The target was an ABC transporter ATP-binding protein from Negativicutes, or possibly one domain of it.

Target sequence: MITTKNLSFAYPGKSPVFRNLSLTFKNEFNVIIGPNAAGKSTFLKCLFHLLSPSGRFFYGNRDITNITLKERIALMAYLPQEEISSLNLTVFETVLLGRLPYLNWHITKEDASCVMKILETLHISHLAQTSFSSLSGGQQKLVSIAQTLVRKPKVLLMDEPTNSLDLQKQLELCEIIKEITRHHHIGFIVVLHDLNLAARFGDRVFVFDGNGGIYNQGSPEEVFTENLLKDVYGVHAEIRQDQTGIPVIIPHMSVRTLHEHIPV

Starting binder: DDDDDDDEADEFLEDFKKRQKKLIKLLEAIEKEMEKNGSEDMLDILKEVVEELKDDGEPDIVEEFGLDNEAGIRNFAKSISRILGI

Backbone model:
């Protein structure tokens, strides 16, 4: 599990993006939510050491604040929000590149087997010989996820991986993440935009407040309240439960009334 | 005994191995250039690799992996950078 102690970050010459974040992410489906520009993407980049925050990081009891790049990419993988839509590689070759840190400039049978097993887990093994560029955006996202998984990281950081996916693919991706967390002891830290996906699939939800802190954290049932939607998202919403007790967020309207906006 | 299926599978595997060898050559050239320059700017590294492959008479590798244009080079460099965490 990843733990932060007093994590703070600011871009040069700017006010802090977040301050003194002390958070624990277990080996489960961890979801980060919050308004746009709340520092969610910046936080993931800090965890992956693409940005240099103050504070400390731990994996279990191990201090990982200053580990080498090689040690970090063996421990963690990062899937940024930006997509790569054009590679002149097959799906198999694209995923195989994910083992680049372990390739001793020789592709082994074990490397190929790892790739095929991941493709099977993601239900895309039939695409192995297909050109990456010919895939839909959703299929390309799954291949990119396969590429991060194939080196078997302990923690996977994902920045809005459901972005630009249709509903079916969003559900399938979240189901795959849950399946992997149950069977492989991999911790996921995922920024999601869709609150109902976070509520249905997140094991633990972390709510960035937009002011450099955490509004609340916990299970979806503990976190998703009408006050959360009002205070953090500026939305009046109803929270219901489905037949299995999972929160369902039904947004109604902005807290800013329409009579202030449009004289018709 | 299903000889037709075995022949098709063997031919597929052989073609796959040929492309795979070309990919390995590309990755070896990238590693060599990274060691030579010590740079973590993968776009610059890949541009040098493409020039070296063309000069060494290996333009088919450049074409095969779509590195004969700037967008292809940029996208491949992004992919490698993400994997290596740079």
């Amino acid at each position: 599990m990843i733990t932060t102690k007093n994590l703070s970050f600011a871009y040069p010459g700017k006010s802090p993006v977040f301050r003194n974040l002390s958070l624990t992410f277990k080996n489960e489906f961890n979801v980060i939510i919050g308004p746009n520009a709340a520092g969610k993407s910046t936080f993931l980049k800090c965890l992956f050491h693409l940005l240099s925050p103050s504070g400390r990081f731990f994996y279990g009891n191990r201090d990982i604040t200053n580990i080498t790049l090689k040690e970090r990419i063996a421990l963690m993988a990062y899937l940024p929000q930006e997509e790569i839509s054009s590679l002149n590689l097959t799906v198999f070759e694209t995923v195989l590149l994910g083992r680049l840190p372990y390739l001793n400039w020789h592709i082994t049978k074990e490397d190929a087997s790892c790739v095929m097993k991941i493709l099977e887990t993601l239900h895309i093994s039939h695409l192995a010989q297909t050109s990456f560029s010919s895939l839909s955006g959703g299929q390309q996202k799954l291949v990119s996820i396969a590429q991060t998984l194939v080196r078997k990281p302990k923690v996977l950081l994902m920045d809005e991986p459901t972005n630009s996916l249709d509903l079916q693919k969003q559900l399938e991706l979240c189901e795959i993440i849950k399946e992997i967390t149950r069977h492989h002891h991999i911790g996921f830290i995922v920024v999601l935009h869709d609150l109902n996906l976070a509520a249905r699939f997140g094991d633990r939800v972390f709510v960035f407040d937009g002011n450099g802190g955490i509004y609340n954290q916990g299970s979806p049932e503990e976190v998703f309240t009408e006050n959360l939607l009002k205070d953090v998202y500026g939305v009046h919403a109803e929270i219901r439960q489905d037949q299995t007790g999972i929160p369902v967020i039904i947004p109604h309207m902005s807290v800013r009334t329409l009579h202030e906006h449009i004289p018709v | 005994d299903d000889d037709d299926d075995d022949d098709e599978a063997d031919e597929f595997l052989e073609d796959f191995k040929k492309r795979q060898k070309k990919l390995i050559k590309l990755l070896e050239a990238i590693e060599k250039e990274m060691e030579k320059n010590g740079s973590e700017d993968m776009l610059d590294i890949l541009k040098e690799v493409v020039e070296e492959l063309k000069d060494d008479g290996e333009p088919d590798i450049v074409e095969e992996f779509g590195l004969d244009n700037e967008a292809g080079i940029r996208n491949f460099a992004k992919s490698i950078s993400r994997i290596l965490g740079i």

Every structure and outcome here came from a model, and none was checked at the bench.

## E28Q

We begin in the binder's first helix with E28Q, which was computed to be about neutral. Glu28 had rested against the target's Trp105. Glutamine kept that contact and added a hydrogen bond to the tryptophan's backbone, but the extra bond brought no clear advantage. The starting design remained the parent.

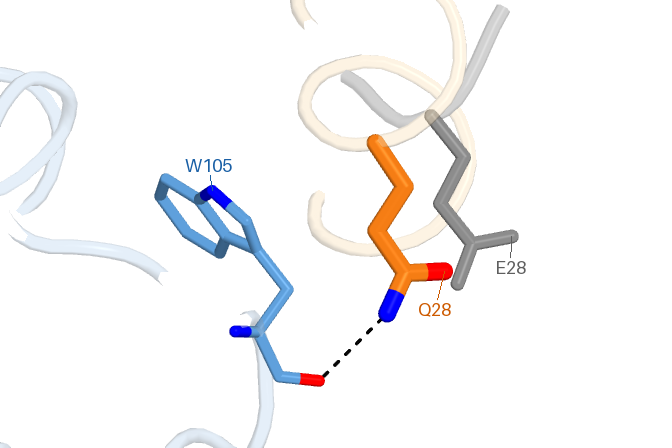
E28Q beside the target's Trp105, with the old side chain in gray, the new one in orange and target residues in blue. In every panel, a dashed line is a polar contact in that particular model; the text follows the consensus of the predictions, so the two can differ.

## R82Q and L84M

Next came R82Q and L84M in the fourth helix, together expected neither to help nor to hurt. Arg82 had lain against the target's Pro80 and Ile84 and hydrogen-bonded to the backbone of its Glu82, whereas glutamine kept only Pro80. Meanwhile, methionine at binder position 84 held on to the target's Leu100 and also reached Ile73 and Pro101. A loss and a gain may have cancelled, and neither substitution was kept.

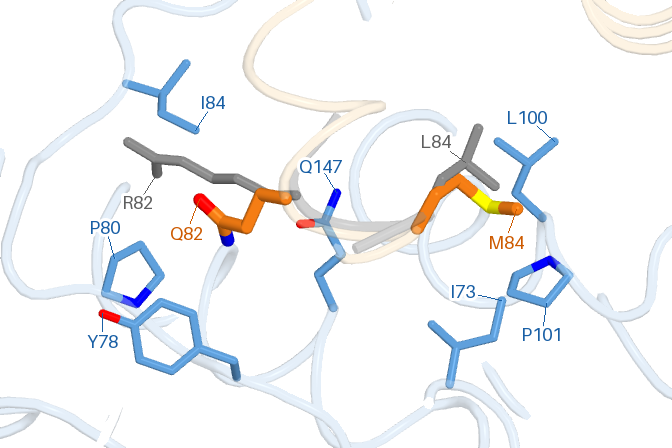
R82Q and L84M among the target's Ile73, Pro80, Ile84, Leu100 and Pro101.

## N75H

N75H, also in the fourth helix, was predicted to diminish binding. Asn75 had touched the target's Ile84 while hydrogen-bonding to the backbone of Ser86. Histidine merely leaned on Ser86, and the neighboring binder residue, Phe76, lost the target's Leu87. Despite some gains elsewhere, the ring seemed to suit this loop less well than the small amide, so asparagine stayed.

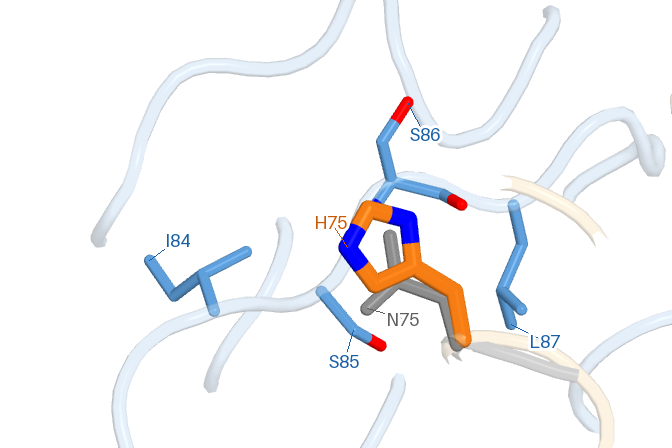
N75H next to the target's Ile84, Ser85, Ser86 and Leu87.

## R19I and L27V

Back in the first helix, R19I with L27V gave a mutant that was less likely to bind, by the model. Arg19 had formed a salt bridge with the target's Glu93 and a hydrogen bond to the backbone of Asn88. Isoleucine could make neither, and only grazed Leu89 and Glu93. The shorter Val27 also lost the hydrophobic contacts that Leu27 had with the target's Leu97 and Leu100. Either loss could have mattered, and the pair was dropped.

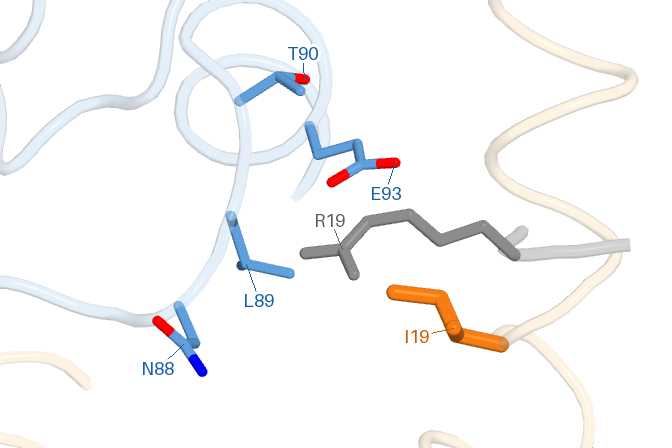
R19I near the target's Asn88, Leu89, Thr90 and Glu93.

## R19Q

What about changing position 19 alone? R19Q was computed to be unfavorable. Glutamine, polar but shorter and uncharged, gave up both Glu93 and Asn88 and just brushed the target's Gln129. The binder's Leu27, Glu28 and Asn75 lost contacts too. This suggested that arginine's reach and positive charge helped seat the binder, and the parent kept it.

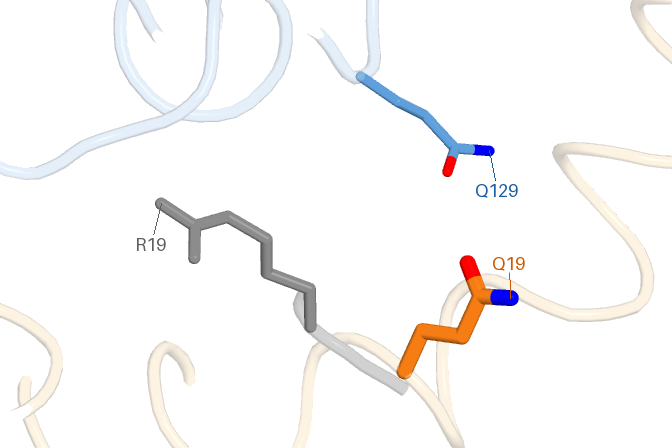
R19Q and the target's Gln129, with the old binder superimposed on the new pose.

## F16L and I83D

The mutant combining F16L in the first helix with I83D in the fourth was far less likely to bind, by the model. Leu16 still touched the target's Phe92, as the phenylalanine had. Ile83, however, had nestled against the target's Leu97, Gly98, Pro101 and Gln147. Aspartate lost all of that packing, although it kept a backbone hydrogen bond to Arg151 and gained a salt bridge with it.

The likelier culprit was the charge placed on a largely nonpolar patch, where shedding water is costly, but the substitutions were not tested separately. Both were discarded.

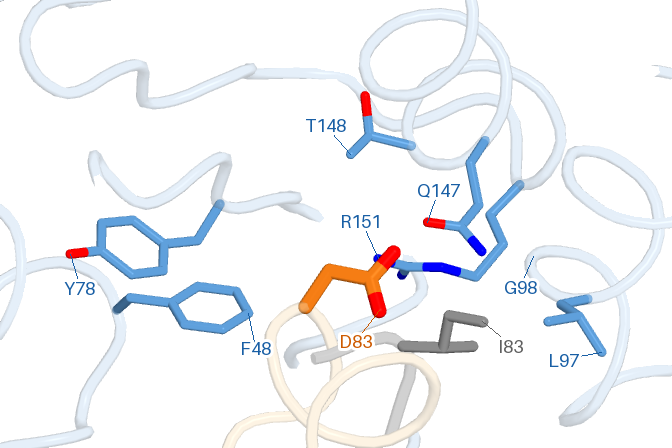
I83D with the target's Leu97, Gly98, Gln147 and Arg151 among the surrounding residues.

## R19Y and I24W

R19Y and I24W put aromatic rings on the first helix, and the combination was expected to hurt. Where Ile24 had met only the target's Ile107, tryptophan spread across Leu103, Trp105, His106 and Ile107. Tyr19 hardly reached Glu93, so the salt bridge and the bond to Asn88 were gone again. Losing arginine could explain the result, which left tryptophan's own effect unknown. The parent was unchanged.

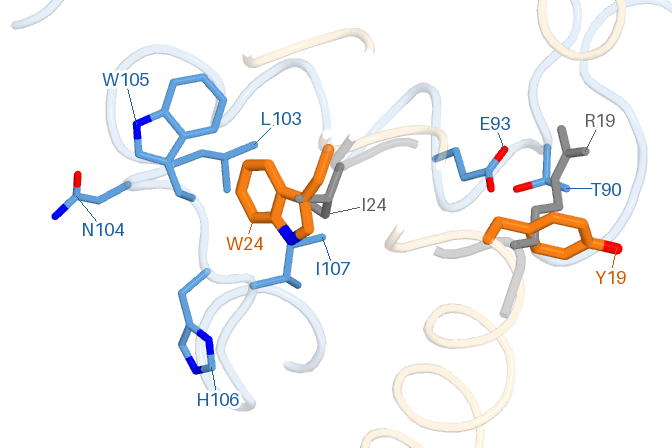
I24W and R19Y with the target's Glu93 and its loop from Leu103 to Ile107.

## I83M and G85M

Near the binder's C-terminus, I83M plus G85M proved inferior by the score. Met83 retained the target's Leu97, Gly98 and Gln147 but lost Pro101 and the backbone bond to Arg151. In the binder's closing loop, Met85 settled against the target's Phe48, Leu69 and Ile73, which glycine had only skimmed. Further back, the binder's Lys78 lost its salt bridge to the target's Glu82, and Asn75 and Phe76 lost packing. The longer side chains may have nudged the fourth helix out of place, and neither was carried forward.

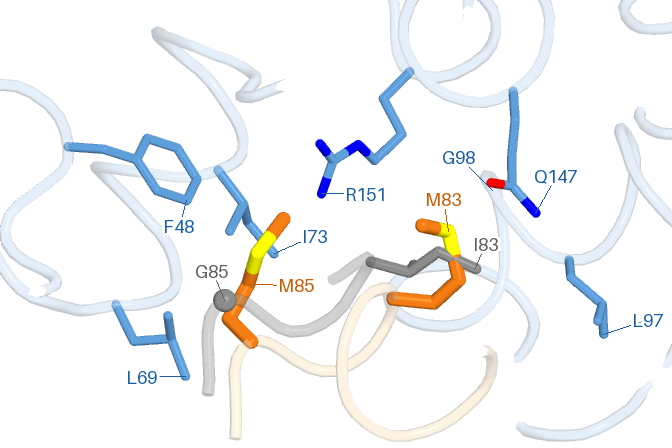
I83M and G85M near the target's Phe48, Leu69, Ile73, Leu97, Gly98 and Gln147.

## I83V

I83V, on its own, was predicted to boost binding. Like isoleucine, valine sat against the target's Leu97, Gly98, Pro101 and Gln147 and kept the backbone bond to Arg151, so the contacts did not explain the gain. Perhaps a branched side chain one carbon smaller fitted more comfortably. This mutant became the parent.

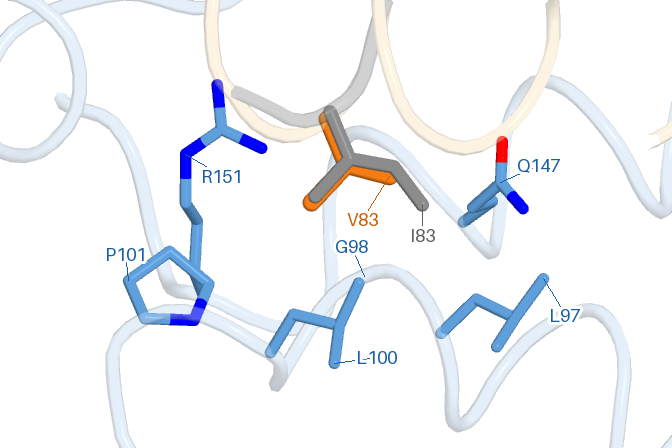
I83V against the target's Leu97, Gly98, Leu100, Pro101, Gln147 and Arg151.

## E31F

On the Val83 parent, E31F in the first helix was computed to be unfavorable. Both glutamate and phenylalanine touched the target's Trp105, so the ring found no new partner. In the fourth helix, Asn75 and Lys78 slipped off the target's Ile84, and Phe76 off Leu87. The local contacts offered no clear reason for those distant losses. Glu31 was retained.

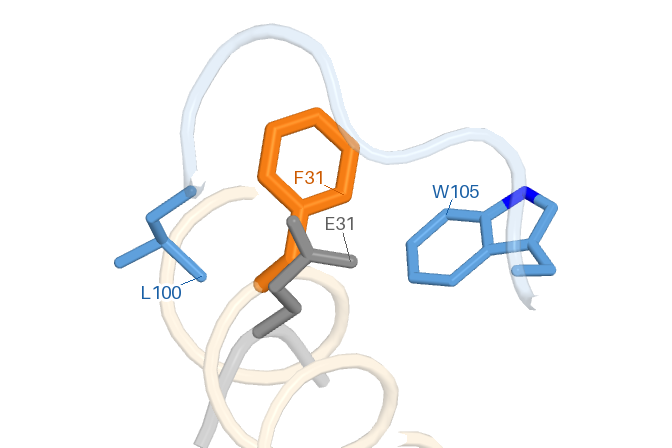
E31F beside the target's Leu100 and Trp105.

## G72K and S79M

With G72K and S79M in the fourth helix, the binder was more likely to bind, by the model. Gly72 had had no stable partner, whereas lysine lay along the target's Asn88 and hydrogen-bonded to it. Ser79 had offered a hydrogen bond to the target's Gln147, and methionine traded it for packing against Ile84, Leu87 and Gln147. Both longer side chains plausibly filled unused space, though the credit could not be divided. The pair joined Val83 in the parent.

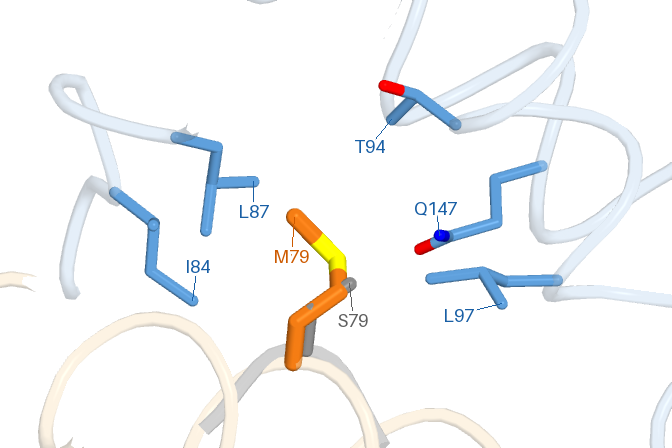
S79M among the target's Ile84, Leu87, Thr94, Leu97 and Gln147.

## F76V

In the same helix, F76V was predicted to diminish binding. Phe76 had pressed against the target's Leu87 and Leu89, while valine made no lasting contact. The whole binder shifted, and its Phe65 also lost Leu89. The large ring appeared to brace the binder on these leucines, and it stayed.

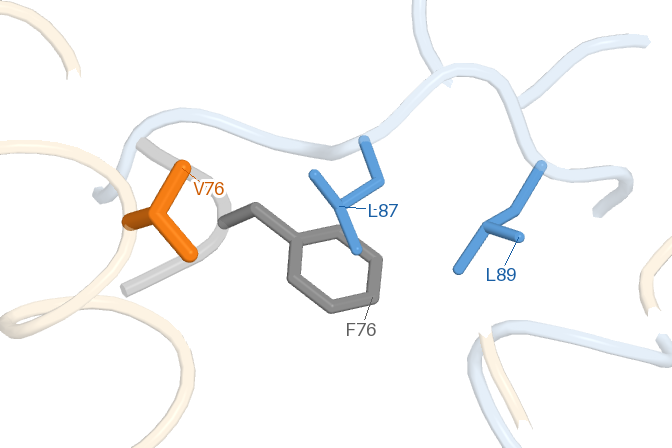
F76V facing the target's Leu87 and Leu89.

## K72S and M79F

K72S and M79F revisited the newly changed positions and were expected to hurt. Serine lost lysine's hold on the target's Asn88. Phe79 kept Leu87 and reached Leu89, Thr94 and Leu97, but left Ile84 and Gln147. The binder's Leu27 and Phe76 lost Leu97 and Leu89 respectively, so the ring may have taken over its neighbors' partners. That crowding, the missing lysine, or both could have been responsible. Lys72 and Met79 remained.

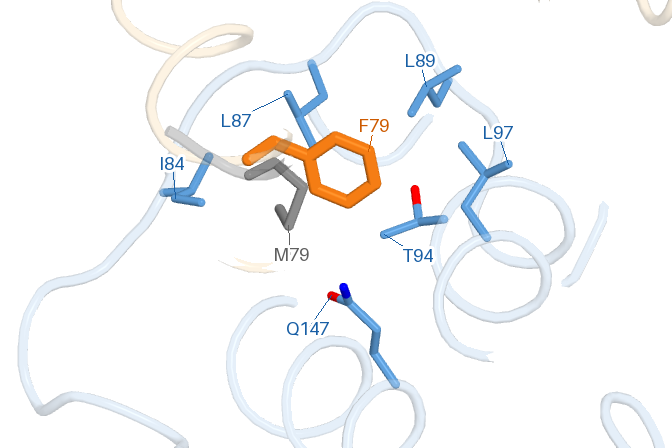
M79F with the target's Ile84, Leu87, Leu89, Thr94, Leu97 and Gln147.

## I24E

I24E, in the first helix, was computed to be favorable. In this parent, Ile24 had lain against the target's Trp105, His106 and Ile107. Glutamate let go of Trp105, stayed against the others, and hydrogen-bonded to His106 and the backbone of Ile107. The binder's Gln20 gained a bond to that backbone as well, although Met79 lost the target's Ile84 and Leu87. This loop evidently offered polar groups that isoleucine could not use. Glu24 entered the parent.

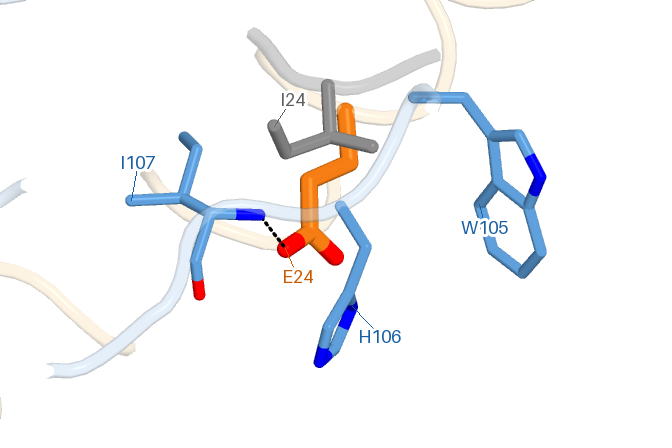
I24E alongside the target's Trp105, His106 and Ile107.

## L13Q

L13Q, earlier in that helix, left predicted binding about the same. Leu13 had touched the target's Lys109 and Ala112, while glutamine found no regular partner, and the binder's Phe12, Phe16 and Gln20 lost contacts too. Why this cost so little was unclear, but those interactions may have been peripheral. Leucine was kept.

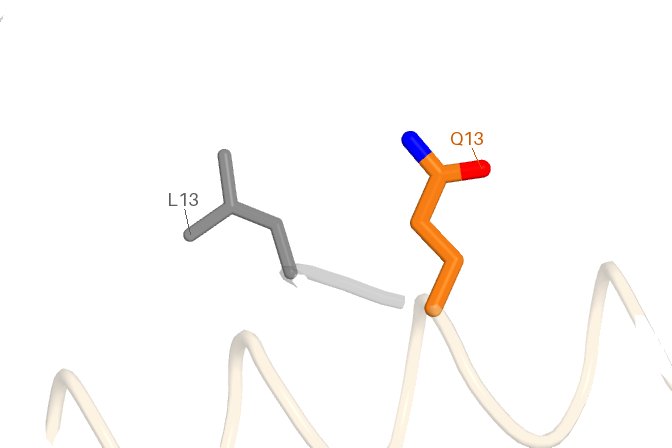
L13Q, with the old binder superimposed on the new pose and no target residue near enough to be drawn.

## What the target wanted

The best design carried I24E, G72K, S79M and I83V. It was far more likely to bind than the starting design, by the model, and its interface was predicted with confidence.

Final binder: DDDDDDDEADEFLEDFKKRQKKLEKLLEAIEKEMEKNGSEDMLDILKEVVEELKDDGEPDIVEEFGLDNEAKIRNFAKMISRVLGI

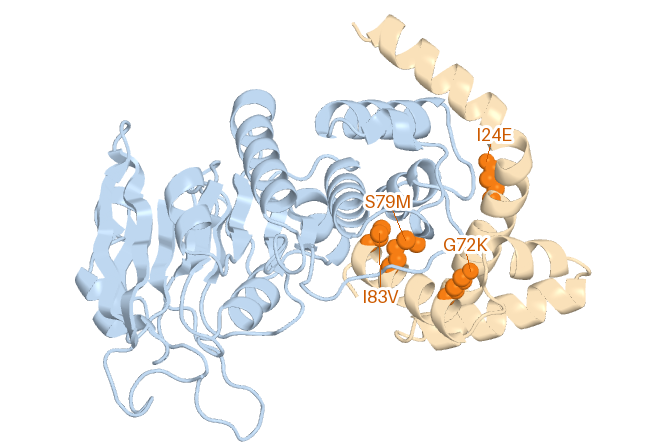
The final complex, with the target in pale blue, the binder in pale orange and the side chains that differ from the start as orange spheres.

So what should we take away? The predictions favored a hydrophobic center along the binder's fourth helix. That meant a large ring at 76 for the target's Leu87 and Leu89, and a small branched side chain at 83 for Leu97, Gly98 and Pro101. Flexible Met79 lay between them against Leu89, Leu97 and Gln147, and was favored together with Lys72, which reached the target's Asn88.

Around that center, they favored polar side chains with specific partners: Arg19 for the target's Glu93 and Asn88, Glu24 for His106 and Ile107, and Asn75 for the backbone of Ser86. Binder positions 13 and 28 tolerated glutamine, and 82 and 84 tolerated a joint change.

The predictions argued against replacing Arg19, shrinking Phe76, or placing histidine at 75 or phenylalanine at 31. Less certainly, because they came in pairs, they discouraged a charged or longer side chain at 83, a ring at 79 and a shorter side chain at 27. Added bulk or an extra bond was not enough by itself, and the favored side chains appeared to fit while leaving the main anchors in place.